# Fitting a minibinder to a bacterial cupin

This site on a bacterial cupin mixes aromatic and aliphatic side chains with acidic and basic ones, spread over strands, loops and a helical stretch. Covering nonpolar surface is generally favourable, but stripping water from a charged group is costly unless a partner replaces it. A binder has to balance the two.

The target sequence: MGTARLGRSEMIVRKDHAPADPGAEGRAEHYGAHQRLRYSDAGGLTQFGAHVETLQPGSRSSNRHWHEEEDEFLFVISGEATVIEEDGAHPLGPGDAACWPAGAANAHQVVNRSGAPCTYLIFGTRMAHEVIHYPDVEKVGYIEGEAWRCTAQTTEP

The starting minibinder, 65 residues long: SLVEEFFEKYAKDPKKATEFYKELKQEYEDNYDNFSDEERKYWEKALDLIEFSILPPAAYGLYKR

Folding the sequences together gives this model.
């Protein structure tokens, strides 16, 4: 019975028990080899996500994007994580961080341009309503509760 | 439209969404020579959006959902 007191989570989350992202197969084809350990889910957090991601050489985290509603915080644990923003590339090493406030139209992604894995902690606030912009691929994503939809970004003024 | 059908019927189930995309892509490829230029543009825009919608779990997966 004791497995359900805070749902099926424990407040202490050992790295061996943080669940990997179950949908990584399709992402590896498009983003390269990476792993996401979902510590927040294992620990039962609901108001934000807290994950540890490891990117292999040549991989990237996502398409470049920015959030209308969510704050994001990234902190490098090991290796070199290169953050690509609107103004270009920013190599980050262990102890460096990136902060992306909600509504800041500074689309960002992480790429691994080194020859070794890089690992970082990534936080993001969870919002019931969200709009995510992906300017490089000209898409807009929408979250309404549990529902996800997307559209092409309009190119007409 | 293809996009409306996708989001109404398939988008909520990742396996059905992926299957629909693959079948639609195959249908486009099989009939490419029979489509007009306008039909090719329509299908390519629809396939591009649907592919994006099923692939970026990494992009919006920062929160699992």
């Amino acid at each position: 019975m004791g497995t359900a007191r805070l749902g099926r989570s424990e407040m202490i989350v050992r790295k061996d028990h943080a669940p990997a992202d179950p949908g990584a197969e399709g992402r590896a084809e498009h983003y390269g080899a990476h792993q996401r350990l979902r510590y927040s889910d294992a620990g039962g957090l609901t108001q934000f996500g807290a994950h540890v991601e490891t990117l292999q050489p040549g991989s990237r985290s996502s398409n470049r994007h920015w959030h209308e509603e969510e704050d994001e915080f990234l902190f490098v644990i090991s290796g070199e994580a290169t953050v690509i923003e609107e103004d270009g590339a920013h190599p980050l090493g262990p102890g460096d961080a990136a902060c992306w406030p909600a509504g800041a139209a500074n689309a960002h992604q992480v790429v691994n341009r080194s020859g070794a894995p890089c690992t970082y902690l990534i936080f993001g606030t969870r919002m019931a309503h969200e709009v995510i912009h992906y300017p490089d691929v000209e898409k807009v994503g929408y979250i309404e509760g549990e529902a996800w939809r997307c559209t092409a970004q309009t190119t007409e003024p | 439209s293809l996009v409306e059908e996708f989001f109404e019927k398939y988008a909520k189930d990742p396996k059905k969404a992926t299957e629909f995309y693959k079948e639609l892509k195959q249908e486009y490829e099989d009939n490419y020579d029979n489509f007009s230029d306008e039909e090719r543009k329509y299908w390519e825009k629809a396939l591009d959006l649907i592919e994006f919608s099923i692939l970026p779990p990494a992009a919006y997966g920062l929160y699992k959902r």

All structures and binding effects here are computed predictions, and none has been measured in a laboratory. Each candidate is made from the current lead, the best design so far, and compared with it. Mutations always refer to the binder.

## Helices 1 and 3 against the target's strands

Candidate 1. What verdict would you give F7A with A58L for binding the target?

Result: Unfavourable; predicted binding falls sharply. Binder F7, on helix 1, rests against target R149 and C150, while binder A58, on helix 3, has no steady partner. The mutant cannot be placed reliably on the target. Losing the ring may cost useful packing, but the larger leucine could also be responsible.

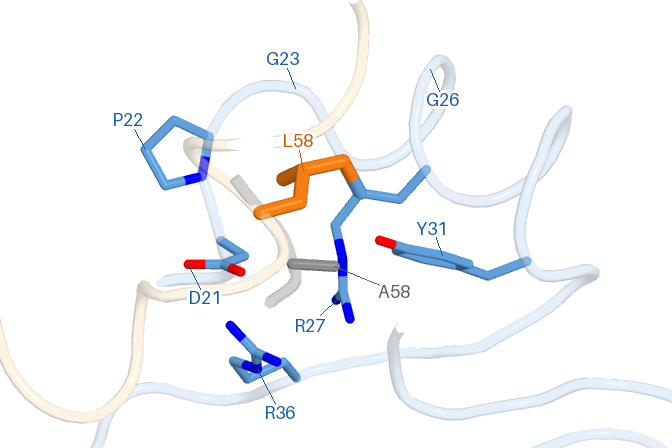
A58L near target P22, R27, Y31 and R36, with the old side chain gray, the new one orange and target residues blue. Here and below, any dashes link polar atoms that lie close in one sampled model; the text counts only contacts that most of the models share.

Candidate 2. Imagine a binder that differs from the current lead only by P56Y and P57Y. How would its affinity compare?

Result: Higher predicted affinity, and both mutations are carried forward. In helix 3, binder P56 only grazes target Y31, and binder P57 grazes target R27 and R36. The binder now repositions, with both tyrosines against target W148 and Y56 also against target Y134. Binder F7 reaches target W148 too, and binder K22 forms a salt bridge with target E25. Tyrosine probably offers both more packing surface and a more regular helix than proline.

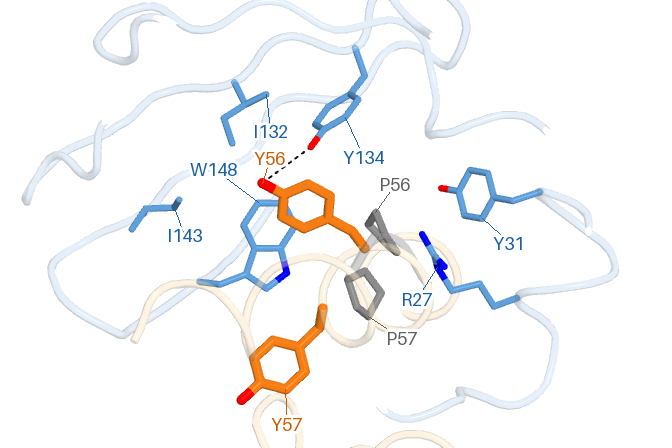
P56Y and P57Y with target R27, Y31, Y134 and W148.

Candidate 3. Is it true that L49G would leave binding unaffected?

Result: No, predicted binding drops steeply. Binder L49, on helix 3, lies against target K139, C150 and T151, and with glycine there is no dependable model of the complex. Glycine removes the nonpolar side chain and tends to loosen helices, and either effect could explain the loss.

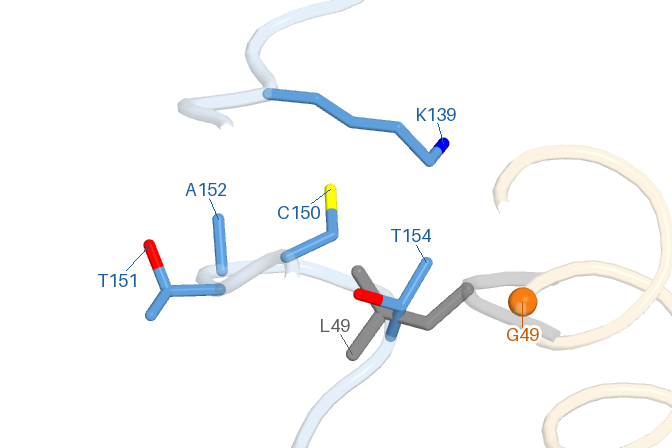
L49G with target K139, C150 and T151.

Candidate 4. How would you judge F7K together with L49W?

Result: Unfavourable; computed binding is far weaker. Binder F7 covers target W148, R149 and C150, and binder L49 meets the same strand at C150 and T151. The mutant's placement is uncertain. Lysine brings charge to a packing site and tryptophan may be too bulky, though their effects cannot be separated.

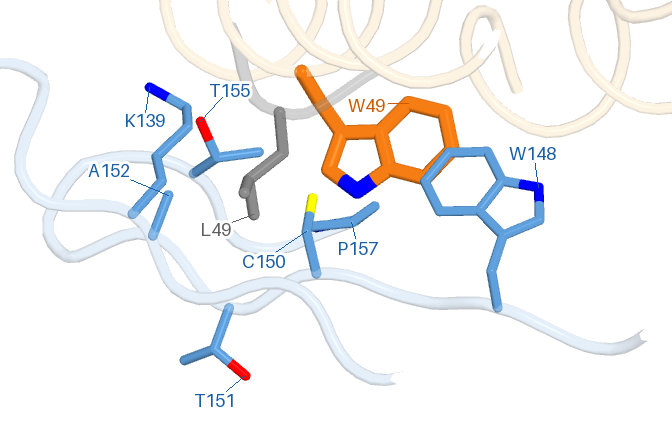
L49W with target K139, W148, C150 and T151.

## Side chains along helix 3

Candidate 5. Suppose the only changes are F52M and Y63Q. How would affinity compare?

Result: Much lower predicted affinity. Binder F52 nestles among target Y134, V137, K139, W148 and C150. Binder Y63 lies against target R36 and H51, and its backbone hydrogen-bonds to target R126. No convincing bound arrangement emerges, perhaps because flexible chains are poor substitutes for flat rings at one or both sites.

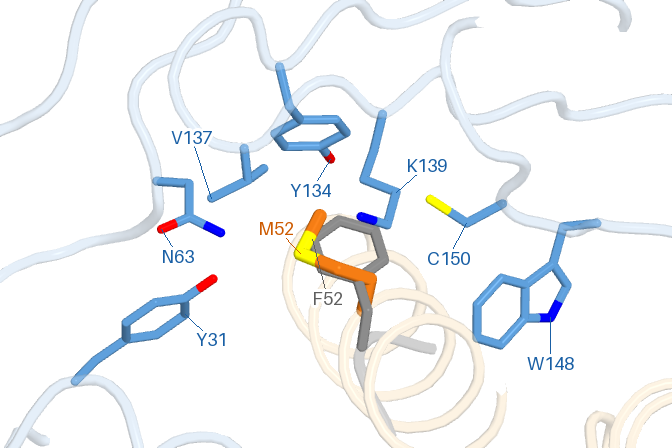
F52M with target Y134, V137, K139, W148 and C150.

Candidate 6. Would Y57I leave binding unaffected?

Result: No, modelled binding drops. Binder Y57 presses against target W148, whereas isoleucine only brushes it. The binder shifts, and its Y60 loses contact with target I132 and I143. Being nonpolar seems insufficient at position 57, where the ring's reach and shape probably matter.

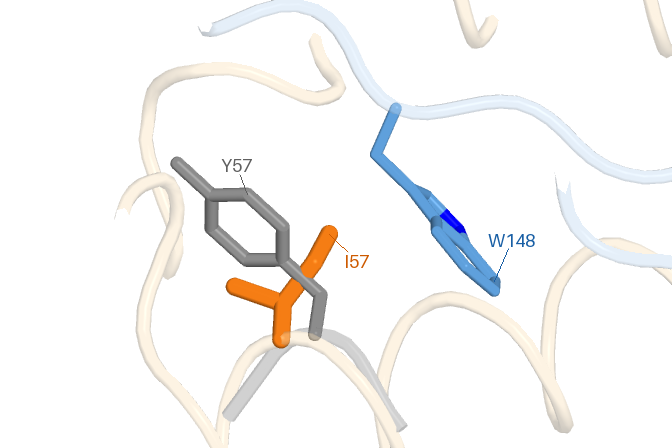
Y57I beside target W148.

Candidate 7. What is your verdict on D48A with L62F?

Result: Unfavourable; predicted binding falls a long way. Binder D48 forms a salt bridge with target K139, and binder L62 touches target P22. Alanine cannot keep that charge pair, and phenylalanine may crowd its neighbours. Without a reliable placement for the mutant, both remain conjectures.

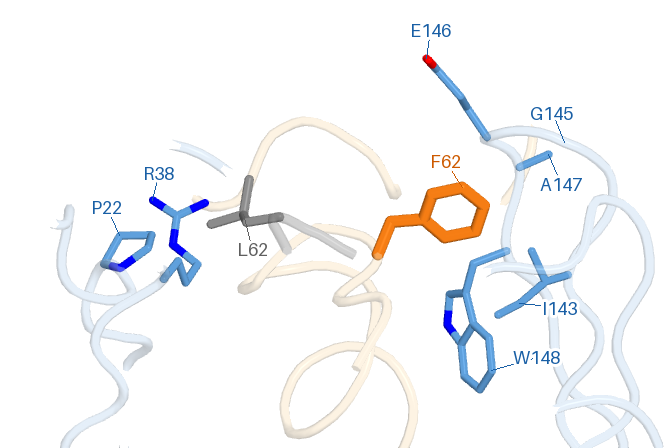
L62F, with the variant laid onto the earlier design's pose, near target P22, R38, I143 and W148.

Candidate 8. Picture the current lead with L49N and Y63F. Where would its affinity stand?

Result: Far lower, by prediction, and the binding mode is unresolved. Asparagine puts a polar amide where leucine meets target K139, C150 and T151. Phenylalanine keeps the ring that lies against target R36 and H51 but lacks the hydroxyl. Given L49G, position 49 is a plausible cause, although Y63F is not tested alone.

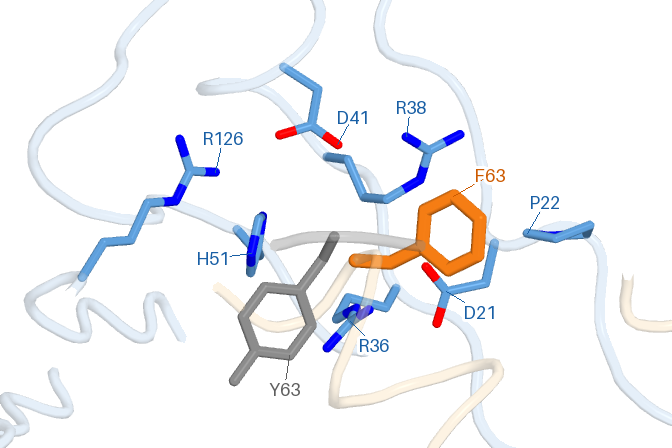
Y63F with target R36, H51 and R126.

## Around target I143, W148 and C150

Candidate 9. Is it true that F20Y with G61I would make no difference to binding?

Result: No, predicted binding rises greatly, and both mutations join the current lead. Binder G61, on helix 3, has no steady partner, but isoleucine fits against target I143 and W148. Binder Y57 also gains a hydrogen bond to the backbone of target R149, while binder Y60 loses target I143. Position 20, on helix 2, makes no lasting target contact with either side chain. Filling a nonpolar gap at 61 is the likelier explanation, though F20Y may contribute.

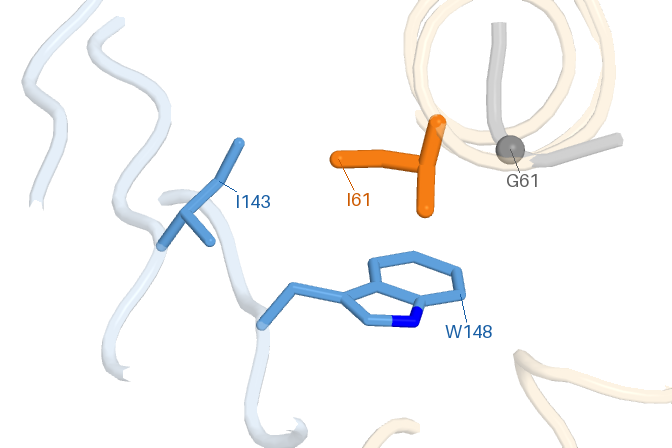
G61I with target I143 and W148.

Candidate 10. What verdict would you give I61K?

Result: Unfavourable; computed binding goes down sharply. Lysine still lies against target I143 and W148, so the list of partners does not explain the loss. The likely cost is holding a charged side chain against nonpolar surface, partly away from water.

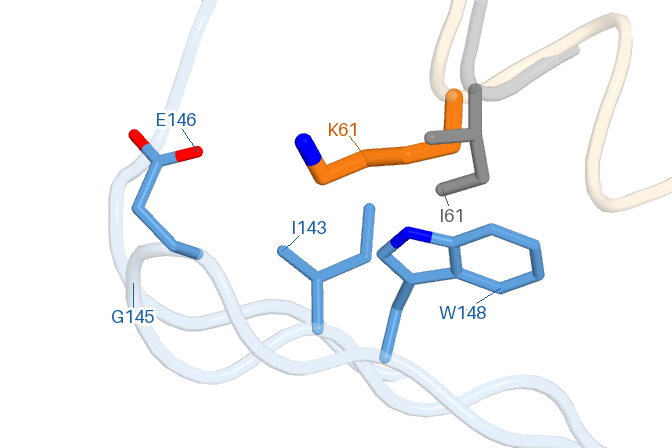
I61K with target I143, G145, E146 and W148.

Candidate 11. Imagine changing only F7Q and L49E. How would affinity compare?

Result: Much lower expected affinity. Glutamine merely skims target W148, R149 and C150, which F7 covers well. Glutamate loses leucine's contact with target K139 and only grazes C150, T151 and A152. Binder K12 also loses target E146 and W148. Polar replacements appear to loosen the hold along this strand, even with a lysine nearby to attract the glutamate.

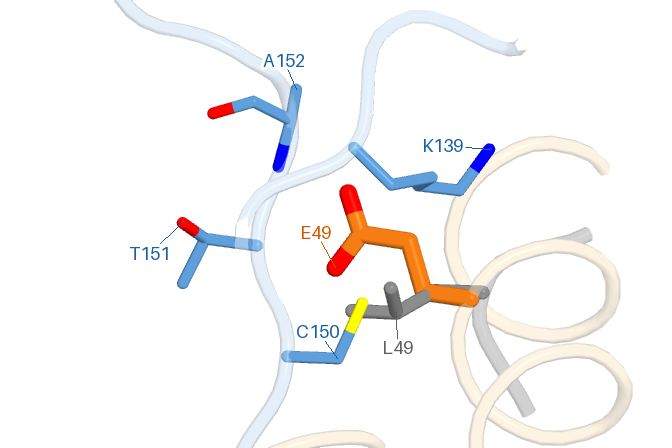
L49E with target K139, C150, T151 and A152.

## Helix 3 and the binder's C-terminus

Candidate 12. Would binding be unaffected by L49E with Y56I?

Result: No, predicted binding drops heavily. In the current lead, binder Y56 sits against target H30, Y31 and N63, while binder L49 still meets target K139, C150 and T151. The mutant has no trustworthy bound structure. Both candidates containing L49E fare badly, but losing the ring at 56 may also matter here.

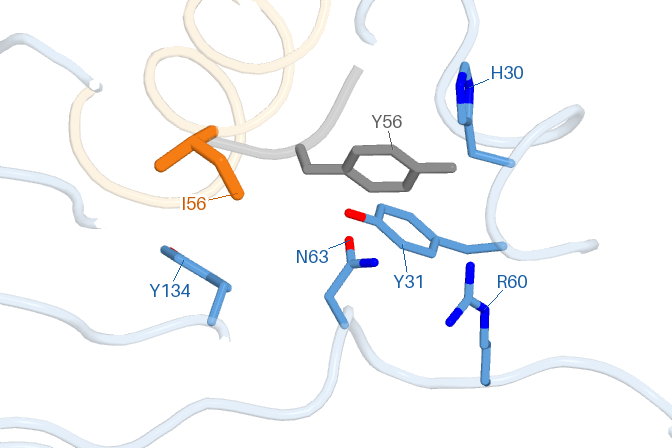
Y56I with target H30, Y31, N63 and Y134.

Candidate 13. How would you rate R65M for binding?

Result: Unfavourable; modelled binding is far weaker. The binder's terminal R65 makes backbone hydrogen bonds to target H51 and R126, bonds to the backbone of target M127 and leans on target I143. Methionine makes only glancing contacts, including target E70, E72 and I122, and binder Y56 trades target H30 and Y31 for Y134. Arginine's charge and hydrogen-bond donors probably help seat the terminus in these polar surroundings.

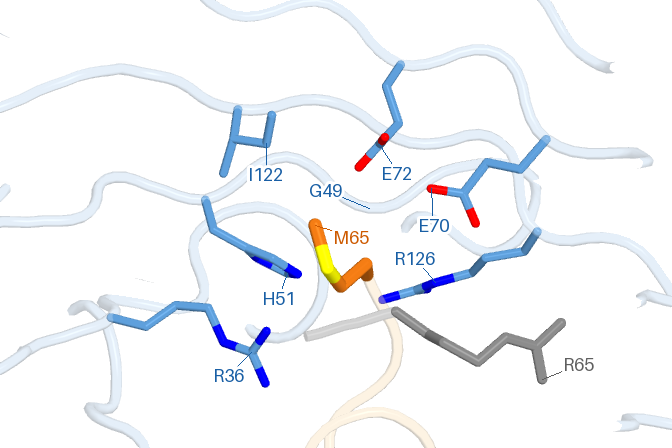
R65M with target H51, E70, E72, I122 and R126.

Candidate 14. Consider a version carrying D48P and Y60G. How would its affinity compare?

Result: Far lower predicted affinity, with no credible placement on the target. The mutations remove the acid that pairs with target K139 and the tyrosine that touches target H67 and I132 and hydrogen-bonds to E70. Proline and glycine may also destabilize helix 3 itself.

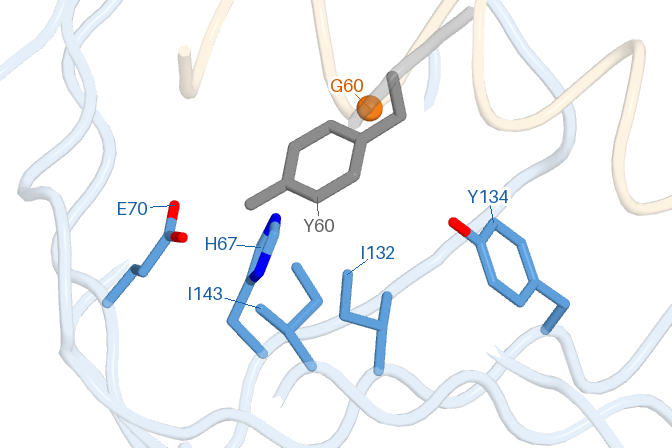
Y60G with target H67, E70 and I132.

## Helix 3 and the loop after helix 1

Candidate 15. Is it true that A11L with I61F would leave binding as it is?

Result: No, computed binding falls steeply. Binder loop position 11 touches target W148 as either alanine or leucine. Phenylalanine at 61, however, loses isoleucine's contacts with target I143 and W148. The binder moves, and its F7 and K12 also part from W148. One or both larger side chains may overfill the space around that tryptophan.

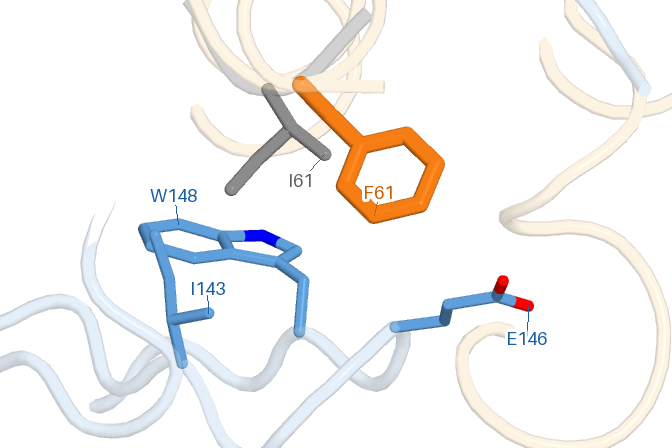
I61F with target I143, E146 and W148.

Candidate 16. What verdict fits D48G with Y57L?

Result: Unfavourable; predicted binding is much weaker. In the current lead, binder Y57 contacts target Y134, G141, W148, R149 and C150, and hydrogen-bonds to the backbones of Y142 and R149. Leucine's side chain cannot make those bonds, and glycine cannot pair with target K139. The complex is too uncertain to show which loss matters more.

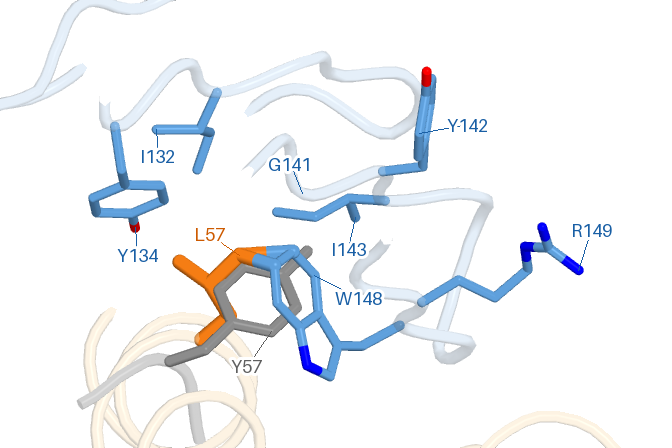
Y57L with target Y134, G141, Y142, W148 and R149.

Candidate 17. Imagine Y57P as the only change. How would affinity compare?

Result: Much lower modelled affinity. Restoring the starting proline exchanges tyrosine's packing and hydrogen bonds for no stable contact. The binder shifts, with its A11 and K12 leaving target W148 and K12 losing its bond to target E146. This single mutation suggests that Y57 anchors the wider interface, though proline may also distort the helix.

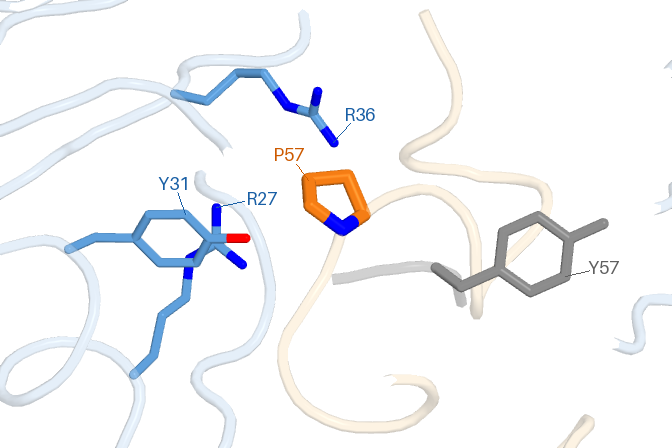
Y57P, with the old binder laid onto the new pose, near target R27, Y31 and R36.

Candidate 18. Would K12F with I61L leave binding unchanged?

Result: No, predicted binding drops. Binder K12, in the loop, rests on target W148 and hydrogen-bonds to the backbone of target E146. Phenylalanine touches target A147 and W148 but gives up that bond. Leucine at 61 keeps isoleucine's partners, target I143 and W148. The lost bond, leucine's different branching or both could be responsible.

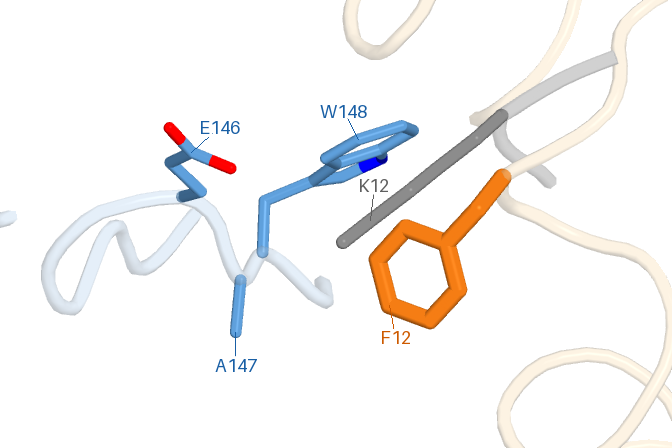
K12F with target E146, A147 and W148.

Candidate 19. What verdict would you give A59D?

Result: Favourable; predicted binding goes up, and the mutation is kept. Binder A59, on helix 3, has no steady partner. Aspartate forms a salt bridge with target R27, touches target A24 and hydrogen-bonds to its backbone. Binder Y63 gains packing with target G23 and A24 while losing it with R38, and binder K64 meets target R27. The new charge probably pays its way because it finds both an opposite charge and a hydrogen-bond donor.

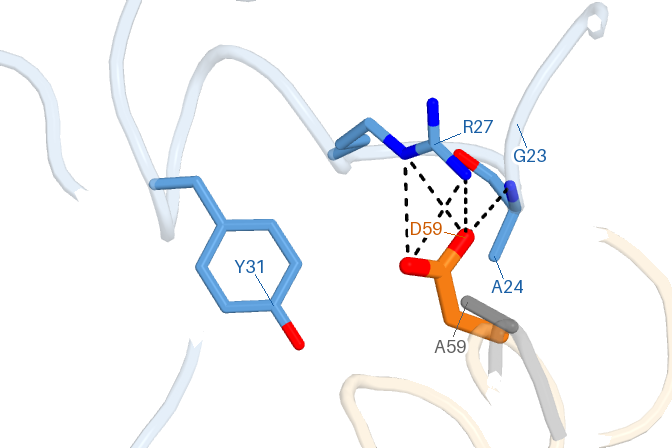
A59D with target G23, A24, R27 and Y31.

## The whole interface

Candidate 19 is the best design overall, carrying F20Y, P56Y, P57Y, A59D and G61I. It is predicted to bind far better than the start, and its interface is modelled with confidence.

Its sequence: SLVEEFFEKYAKDPKKATEYYKELKQEYEDNYDNFSDEERKYWEKALDLIEFSILYYADYILYKR

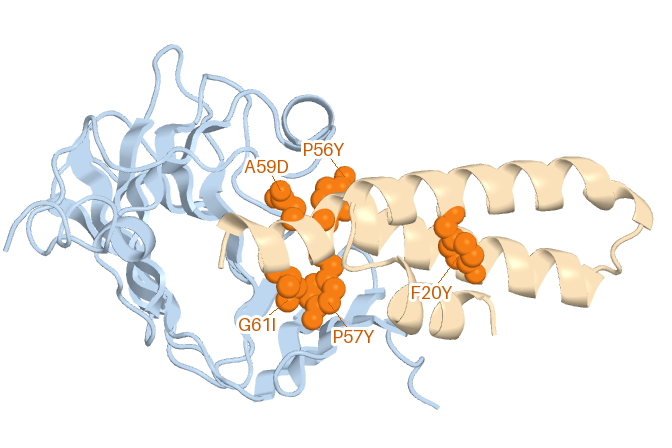
The whole final complex, with the target pale blue, the binder pale orange and side chains that differ from the start as orange spheres.

The predictions favour a closely fitted nonpolar face against the target's strands around I143, W148 and C150. Single mutations give the clearest support to binder L49, Y57 and I61: an aliphatic side chain at 49, a ring that can also hydrogen-bond at 57, and a compact, branched hydrophobe at 61. Binder F7, F52, Y56, Y60 and Y63 extend the interface with aromatic rings, although they are tested only in paired mutations.

The predictions favour charge where it has polar partners, as with binder D59 beside target R27 and binder R65 in its hydrogen-bond network. Binder D48 beside target K139 and binder K12 beside the backbone of target E146 fit the same pattern, on less direct evidence.

The models argue against glycine at binder position 49, isoleucine or proline at 57, lysine at 61 and methionine at 65. More tentatively, they discourage polar replacements at 7 and 49, bulky rings at 49 and 61, and other helix-breaking residues along helix 3.